# Design review of a minibinder against a NIPSNAP domain-containing protein

The target was a NIPSNAP domain-containing protein from Gemmatimonadota.

Target sequence: MKTIHTSLAACLVIAAASGITETAGAQASTRAYREGSVIQVSYIRTKPGMFDRYMQYLDGPYKTNLEAQKAAGIVLDYGIYASDPRTPTDHDILLTVVYKNWGALDNLADRSDAIVNRALQSTPEQRAQQFIDRGAMRESLGSRTYQQLLLK

Starting binder sequence: SPRSSSSRRALRVLERIERRLRDLLRRARRAKRRARSAAEREALSYRIDSARDLQRMIRRFKRRIRNGGDPTFKFFIFLFS

Structure prediction before any mutation:
């Protein structure tokens, strides 16, 4: 905001239009932020010597599934990030999946099952076994869900 | 809550995985007892340890679902991670 001691003649019309639009908006429009997407982050620690093997899995069935969910509009985007090694107990990979909002997570499995079955050409039983087998490549250290906040 | 249809289905999937892990552990321990080389024994020990890690994680998910948390989307995402 320019200072009020600036030229009075030049500023009056602009200030009046500005004030009206700000007060006419919804209460959410007066905050310094708005809510964006919802991001699920998985913290992964690969087992010794297994980083490249796990990356091959991510480049294969993991990517295939997430691209199919993205094409269907369930997933907005996804990411894979490597962190620098600090301790043997730290994660070395983050997996991120972006959803439109909290509601997009409701009944996620039910909404995704047909897409997953077709994309991976596998049964839930086969995927359960593959999940068990991946235990040799990595450990999951948990996950967290974040609400993106966008500054105005 | 464990009363929702989504929670009940997640618990059924988790119980199926637990059954498979028990079978895997039983077979791997038997094979380890019969192993004839150090390399084979080491590979089987690694598989046993990995399966036990996963059992602990599955038990944690079951507790969270039963205690009224609704981590069904987290479990679904975890299955593919």
């Amino acid at each position: 905001m320019k200072t009020i001691h600036t030229s009075l003649a030049a500023c009056l019309v602009i200030a009046a239009a500005s004030g009206i639009t700000e007060t006419a908006g919804a209460q959410a429009s007066t905050r310094a932020y708005r809510e964006g997407s919802v991001i699920q982050v998985s913290y992964i620690r690969t087992k010794p010597g297994m980083f490249d093997r796990y990356m091959q899995y991510l480049d294969g069935p993991y990517k295939t599934n997430l691209e199919a969910q993205k094409a269907a509009g369930i997933v907005l985007d996804y990411g894979i990030y490597a962190s620098d090694p600090r301790t043997p107990t730290d994660h070395d990979i983050l997996l991120t999946v972006v959803y439109k909002n909290w509601g997009a997570l409701d009944n996620l499995a039910d909404r995704s099952d047909a897409i997953v079955n077709r994309a991976l050409q596998s049964t839930p039983e086969q995927r359960a076994q593959q999940f068990i087998d991946r235990g040799a490549m990595r450990e999951s250290l948990g996950s967290r869900t974040y609400q993106q906040l966008l500054l105005k | 809550s464990p009363r929702s249809s989504s929670s009940r289905r997640a618990l059924r999937v988790l119980e199926r995985i637990e059954r498979r892990l028990r079978d895997l552990l039983r077979r791997a321990r038997r094979a380890k007892r019969r192993a004839r080389s150090a390399a084979e024994r080491e590979a089987l020990s690694y598989r046993i340890d990995s399966a036990r890690d996963l059992q602990r994680m599955i038990r944690r998910f079951k507790r969270r679902i039963r205690n009224g948390g609704d981590p069904t989307f987290k479990f679904f995402i975890f299955l593919f991670s």

All structures and outcomes described here were computed from models of the binding interface, not measured.

## 1. L54A

The change L54A made the modelled interaction much weaker than in the parent sequence, here the starting design. In binder helix 2, L54 had rested against target F131 and I132, whereas alanine made no steady contact. Binder Y46 also lost its packing with target A136. A methyl group was probably too short to cover this hydrophobic patch, and leucine was kept.

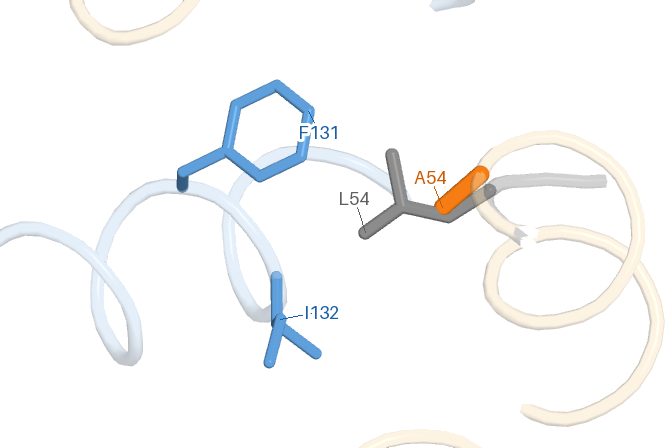
L54A beside target F131 and I132, with the old side chain in gray, the new one in orange and target residues in blue. Here and below, any dashes link polar atoms that lie close in one sampled model; the text goes by what most predictions agree on, which may be fewer bonds.

## 2. R20H

With R20H, in helix 1, predicted binding improved. Histidine kept the hydrogen bond to target Q129 but gave up arginine's contact with target I132. The pose shifted: binder V13 and I17 met target P124, and binder L24 reached target I132. Meanwhile binder I17 left target F131 and I132, and binder Y46 lost its hydrogen bond to the target A136 backbone. The benefit may have come from this reseating more than from histidine itself. The variant became the parent sequence.

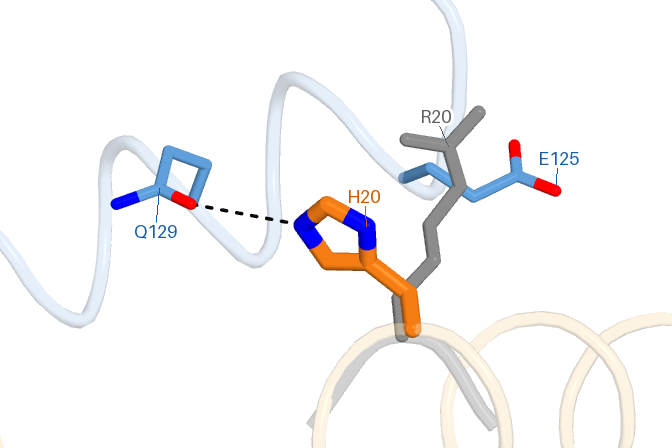
R20H near target E125 and Q129, with the old binder laid onto the new pose.

## 3. R9A, A51R and F78Q

Together, R9A, A51R and F78Q were computed to be highly unfavorable. In the parent sequence, R9 formed a salt bridge with target D110, A51 touched target I132, and F78 in helix 3 lay against target F131 and S140. The variant could not be placed reliably on the target. Loss of the charge pair, crowding or loss of aromatic packing could each have contributed, and none of the changes was kept.

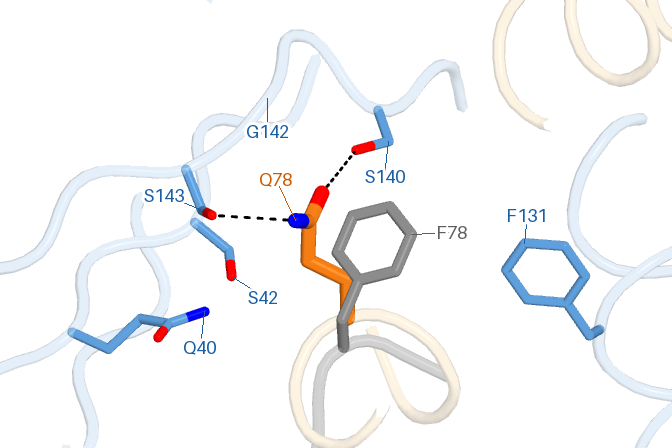
F78Q with target Q40, S42, F131, S140, G142 and S143.

## 4. R9K, P71I and F80Y

The variant carrying R9K, P71I and F80Y was expected to be a much weaker binder and was dropped. Binder K9 formed salt bridges with target D110 and D113, while loop position 71 had no steady contact before or after. Binder Y80 gained a hydrogen bond to target R127 but lost phenylalanine's packing with target Y62 and N65. The pose also moved, undoing the contacts gained in variant 2. The new polar contacts apparently did not make up for the lost packing, though no single change could be blamed.

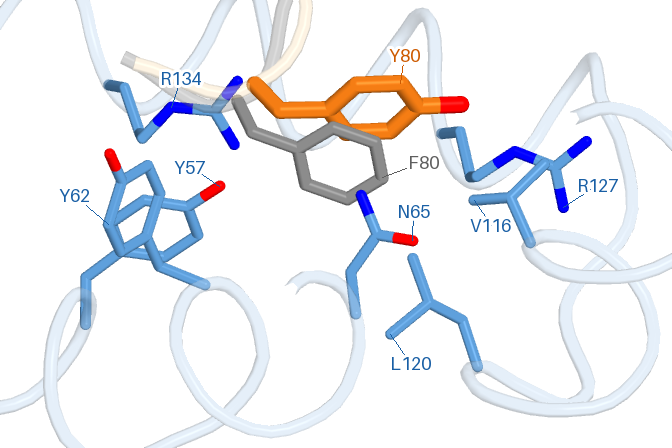
F80Y among target residues including Y57, Y62, N65 and R127.

## 5. R16A, I17E and A51L

Predicted binding fell sharply with R16A, I17E and A51L, so the parent sequence stood. Binder R16 had formed a salt bridge with target E125, binder I17 had packed against target P124 and A128, and binder A51 had touched target I132. No dependable pose emerged for the variant. Removing a positive charge and adding a negative one near target E125 was a plausible cause, but the bulkier leucine could also have mattered.

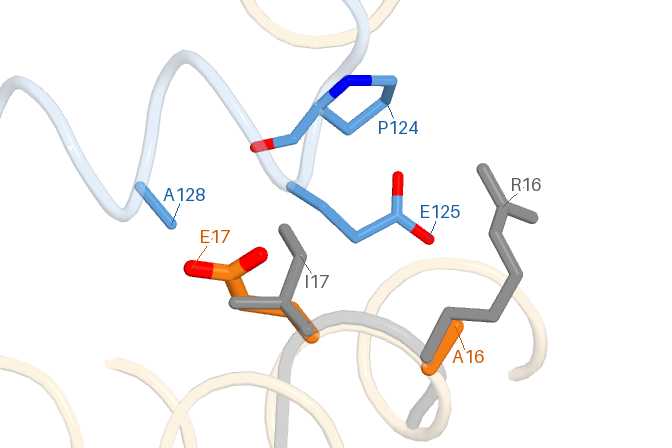
I17E and R16A near target P124, E125 and A128, with the variant laid onto the earlier design's pose.

## 6. S50I

On its own, S50I was expected to reduce affinity greatly. This helix 2 serine had hydrogen-bonded to the backbone of target F131 and touched target I132. With isoleucine, the binder's placement became uncertain. The site may have needed a polar side chain or lacked room for a beta-branched one. Serine stayed in the parent sequence.

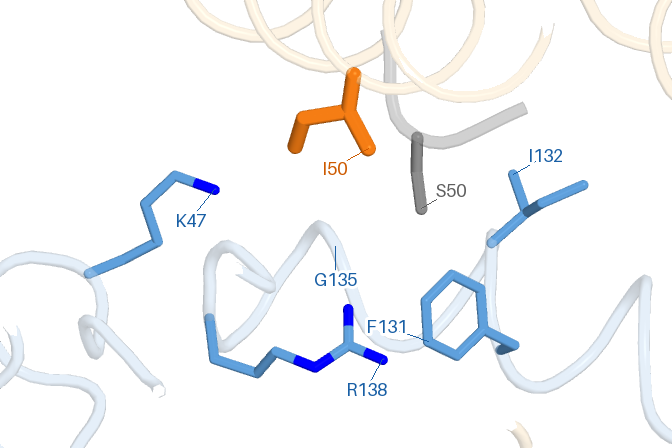
S50I with target K47, F131, I132, G135 and R138.

## 7. V13E

Predicted binding was essentially unchanged by V13E in helix 1. Glutamate leaned on target P124 as valine had, presumably through the nonpolar part of its side chain. Elsewhere, contact with target Y99 passed from binder F73 to binder I77, and binder K74 lost its packing with target Q40. The change was not carried forward.

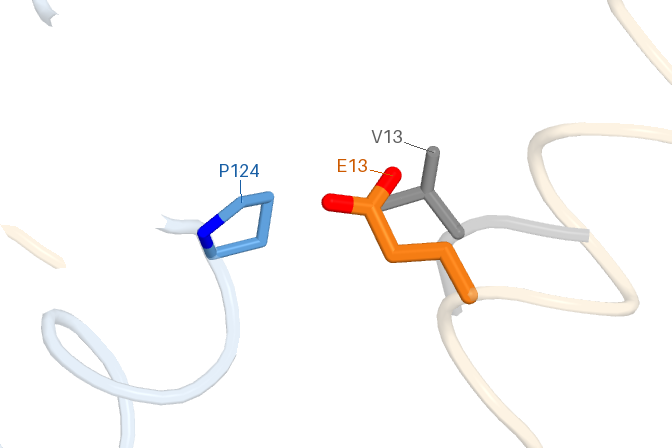
V13E next to target P124.

## 8. F80I

The modelled interaction grew stronger with F80I in helix 3. Isoleucine preserved the backbone hydrogen bond to target Y57 and the packing with target Y62 and N65, while giving up target V116, L120 and R127. Binder F78 gained contact with target S143. A more compact hydrophobic residue may have let the helix settle better, despite its shorter reach. F80I joined R20H in the parent sequence.

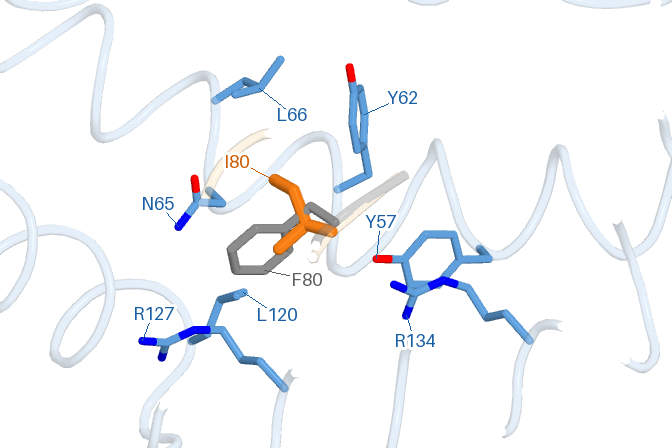
F80I among target residues including Y57, Y62, N65 and L66.

## 9. I77H, F78S and L79M

The helix 3 changes I77H, F78S and L79M were computed to be unfavorable as a group and were not retained. Binder H77 kept isoleucine's contacts with target Q40 and V97 and added Y62, while binder M79 added target P124 and R127. Binder S78 hydrogen-bonded to target Q40, replacing the ring's packing with target F131, G142 and S143. Binder F73 and K74 also lost target V75 and L105, respectively. Losing the ring may have outweighed the new contacts, but its effect was not isolated.

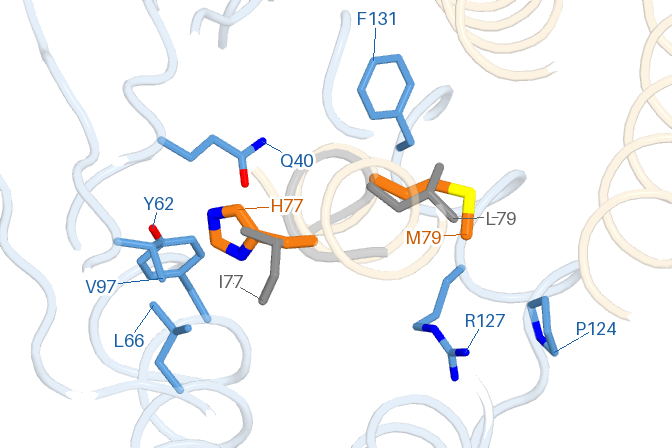
I77H and L79M with target Q40, Y62, L66, V97, P124, R127 and F131.

## 10. L79A

L79A reduced predicted binding by a large margin. The backbone hydrogen bond to target R134 survived, since it needed no particular side chain, but the packing against target A128 disappeared. No other contacts changed, which suggested that leucine's hydrophobic bulk mattered in its own right. The parent sequence kept L79.

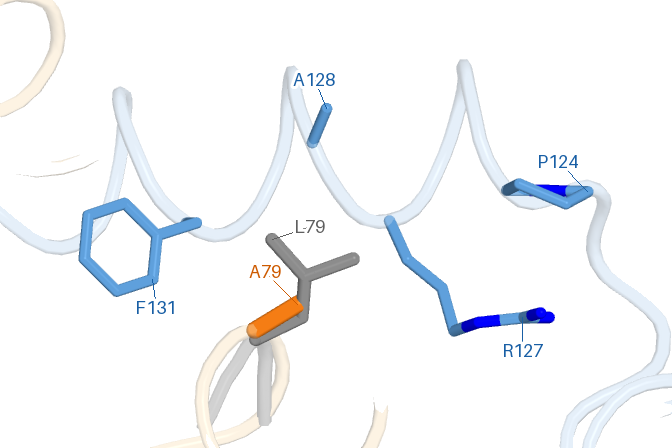
L79A beside target P124, R127, A128 and F131.

## 11. R9A, L79M and I80P

Combining R9A, L79M and I80P greatly weakened the modelled interaction, and the variant was discarded. Binder A9 lost the salt bridge to target D110, and binder M79 lacked leucine's contact with target A128. Binder P80 retained the contacts with target Y57, Y62 and N65, although proline can distort a helix. The pose shifted, with binder L54 gaining target I132 as binder R47 lost it. Any of the three changes could have contributed.

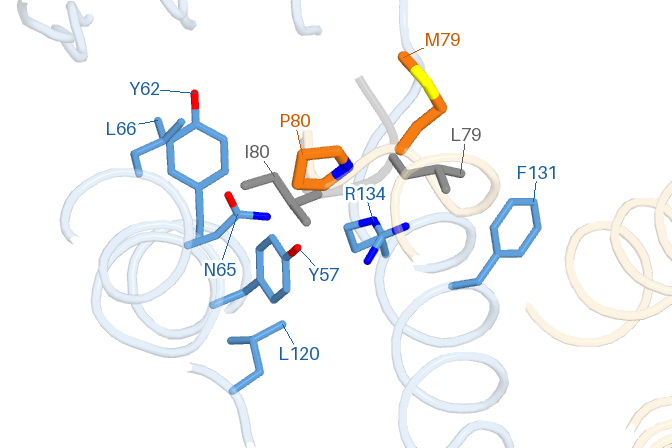
I80P and L79M with target residues including Y57, Y62, N65, F131 and R134.

## 12. R9K, R47K and S50D

The changes R9K, R47K and S50D were together expected to enhance affinity. Binder K9 kept the salt bridge to target D110 and also packed against it. In helix 2, binder K47 stayed on target I132 but lost arginine's salt bridge to target D133, while binder D50 traded contact with I132 for a salt bridge to target K2.

Elsewhere, binder H20 and L54 gained packing with target Q129 and I132, respectively, and binder L21 and Y46 lost packing contacts. The new charge pair was a plausible source of the gain, but S50D was never tested alone. All three changes entered the parent sequence.

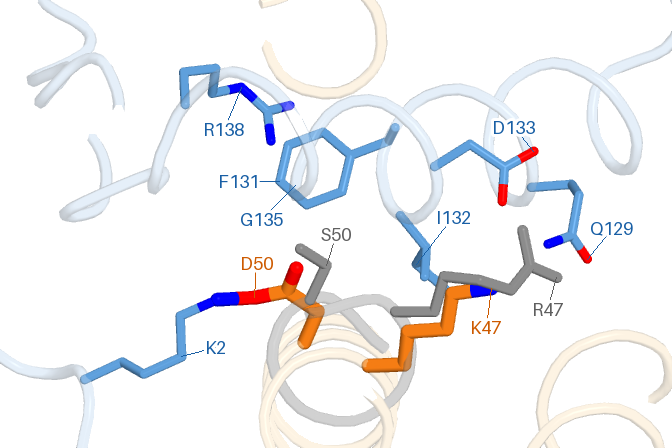
S50D and R47K with target residues including K2, F131, I132 and D133.

## 13. T72S, F73L and L79M

A far weaker binder was expected from T72S, F73L and L79M, and they were left out. In helix 3, F73 had contacted target Q69, I74, V75, Y99, L105 and S112, of which leucine reached only I74 and Y99. Binder S72 merely grazed target L105, and binder M79 matched the contacts of L79. Binder H20 also came away from target Q129, and binder K74 stopped packing with target T145. The contacts pointed mainly to the missing ring, although this variant alone could not establish that.

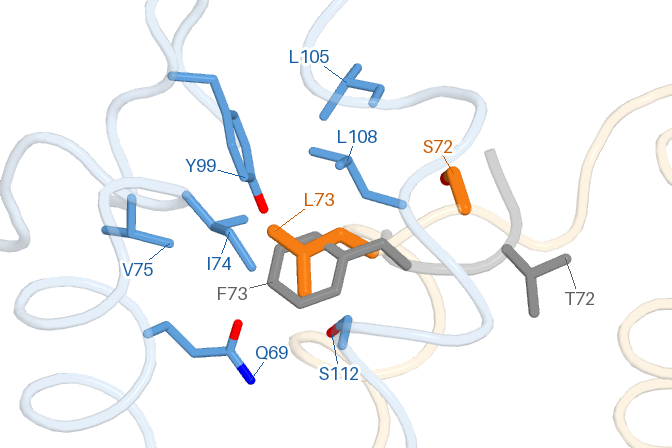
F73L and T72S with target Q69, I74, V75, Y99, L105, L108 and S112.

## 14. L24A, I77T and I80F

With L24A, I77T and I80F, predicted binding was greatly reduced. In the parent sequence, L24 covered target I132, I77 lay against target Q40 and V97, and I80 met target Y62, N65 and L66. The variant had no trustworthy bound arrangement. Two changes trimmed hydrophobic side chains and the third reversed an earlier gain, so the cost may have been shared. None was adopted.

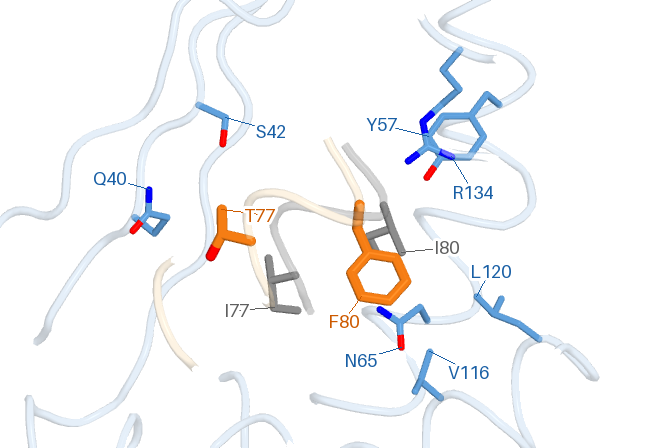
I80F and I77T with target residues including Q40, S42, Y57 and N65.

## 15. F73L

By itself, F73L was computed to be strongly unfavorable. Leucine touched only target L105 and L108, leaving most of the ring's former partners. Helix 1 also lost packing with target P124, E125 and Q129, though binder I17 gained target A128. This change was therefore sufficient for a large predicted loss, and it probably explained much of variant 13. In both cases leucine seemed too small to span the pocket. F73 was retained.

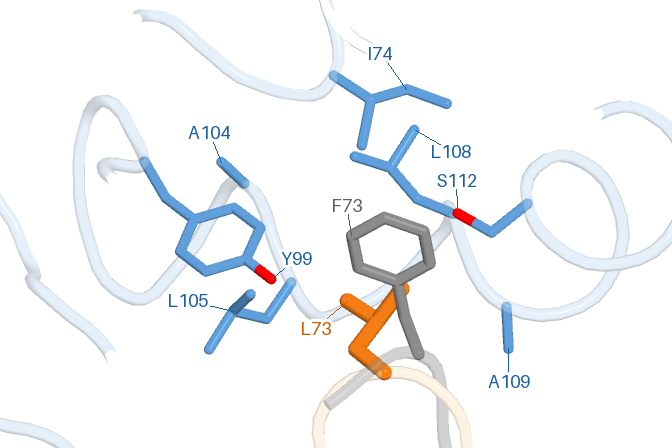
F73L among target residues including I74, Y99, L105 and L108.

## 16. K47L

The modelled interaction became much weaker with K47L in binder helix 2. Lysine's only steady contact had been with target I132, and the leucine variant could not be positioned with confidence. The contacts did not explain this result, since leucine would normally suit such a neighbor. A long, positively charged side chain may have mattered near target D133, and lysine stayed.

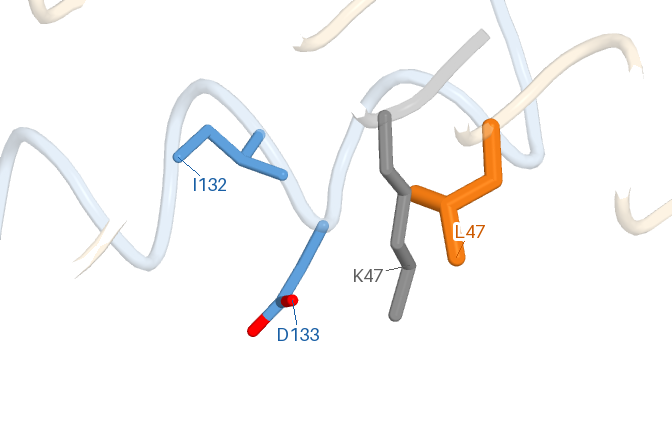
Binder K47L beside target I132 and D133.

## 17. E42Q

E42Q left predicted binding about the same. Neither residue at this helix 2 position made steady contact with the target, which probably explained why removing the charge mattered little. Binder I80 lost its contact with target L66 at no evident cost. The parent sequence kept E42.

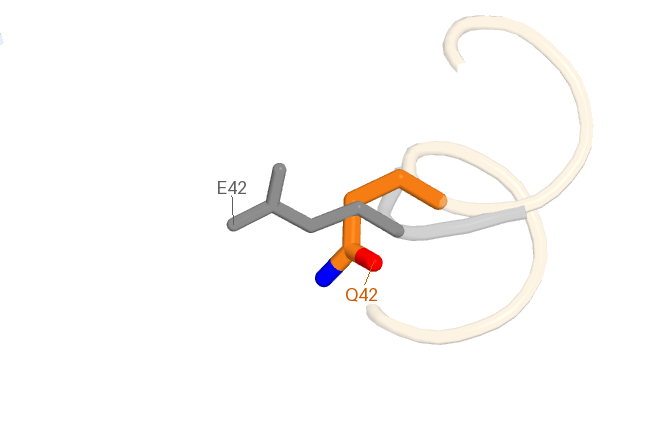
E42Q, with no target residue close enough to be drawn.

## 18. L54F

L54F was expected to lower affinity substantially and was not kept. Phenylalanine maintained the contacts with target F131 and I132 and added A128, but binder F73 lost target Q69 and binder I80 lost target L66. The larger ring may have disturbed the seating of helix 3. Taken with L54A, this suggested that the site suited a side chain of about leucine's size.

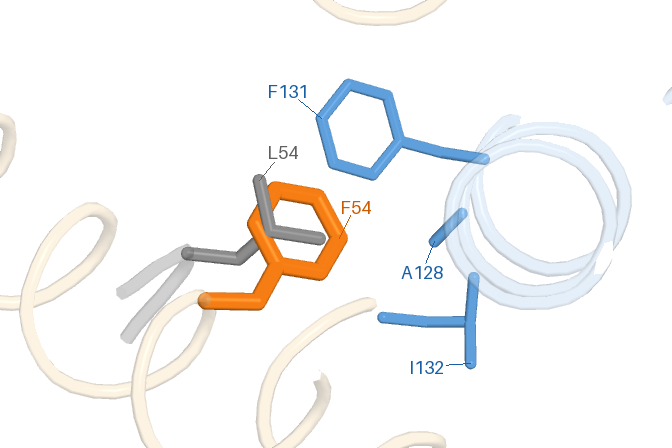
L54F with target A128, F131 and I132.

## The final design and what the predictions favored

The best design was variant 12, which differed from the start by R9K, R20H, R47K, S50D and F80I. It was expected to be a much stronger binder than the starting design, and its interface was predicted with confidence.

Final binder sequence: SPRSSSSRKALRVLERIERHLRDLLRRARRAKRRARSAAEREALSYKIDDARDLQRMIRRFKRRIRNGGDPTFKFFIFLIS

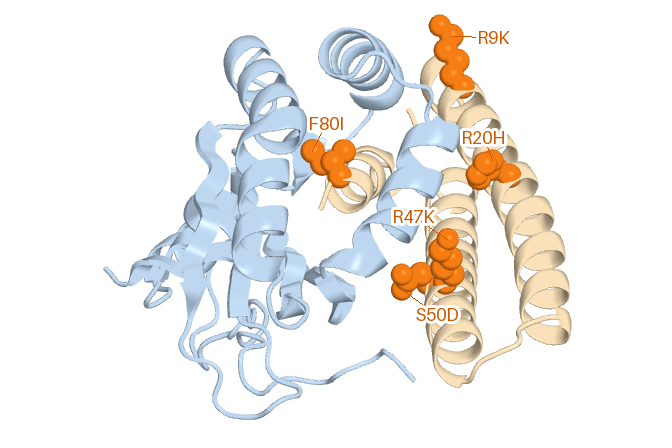
The whole final complex, with the target in pale blue, the binder in pale orange and side chains that differ from the start as orange spheres.

The predictions favored a closely fitted hydrophobic face on binder helix 3. This meant an aromatic F73 in the pocket around target I74, Y99 and L105, a leucine at 79 against target A128 and F131, and isoleucine over phenylalanine at 80 beside target Y62 and N65. Binder I77 and F78 also contributed packing, but were only changed in combinations. Backbone hydrogen bonds tied this end of the binder to target Q40, Y57, R134 and R138.

On the other helices, the models preferred a medium-sized hydrophobic L54 against target F131 and I132, and histidine over arginine at binder position 20 near target Q129. Binder K9, R16 and D50 supplied complementary charges for target D110, E125 and K2, respectively, although their separate contributions remained unknown. Binder positions 13 and 42 each tolerated the one change tried.

The predictions argued most clearly against shrinking binder L54, F73 or L79, enlarging L54, or putting branched hydrophobic residues at binder positions 47 and 50. They favored side chains matched to each site in size and polarity over those that simply touched more of the target.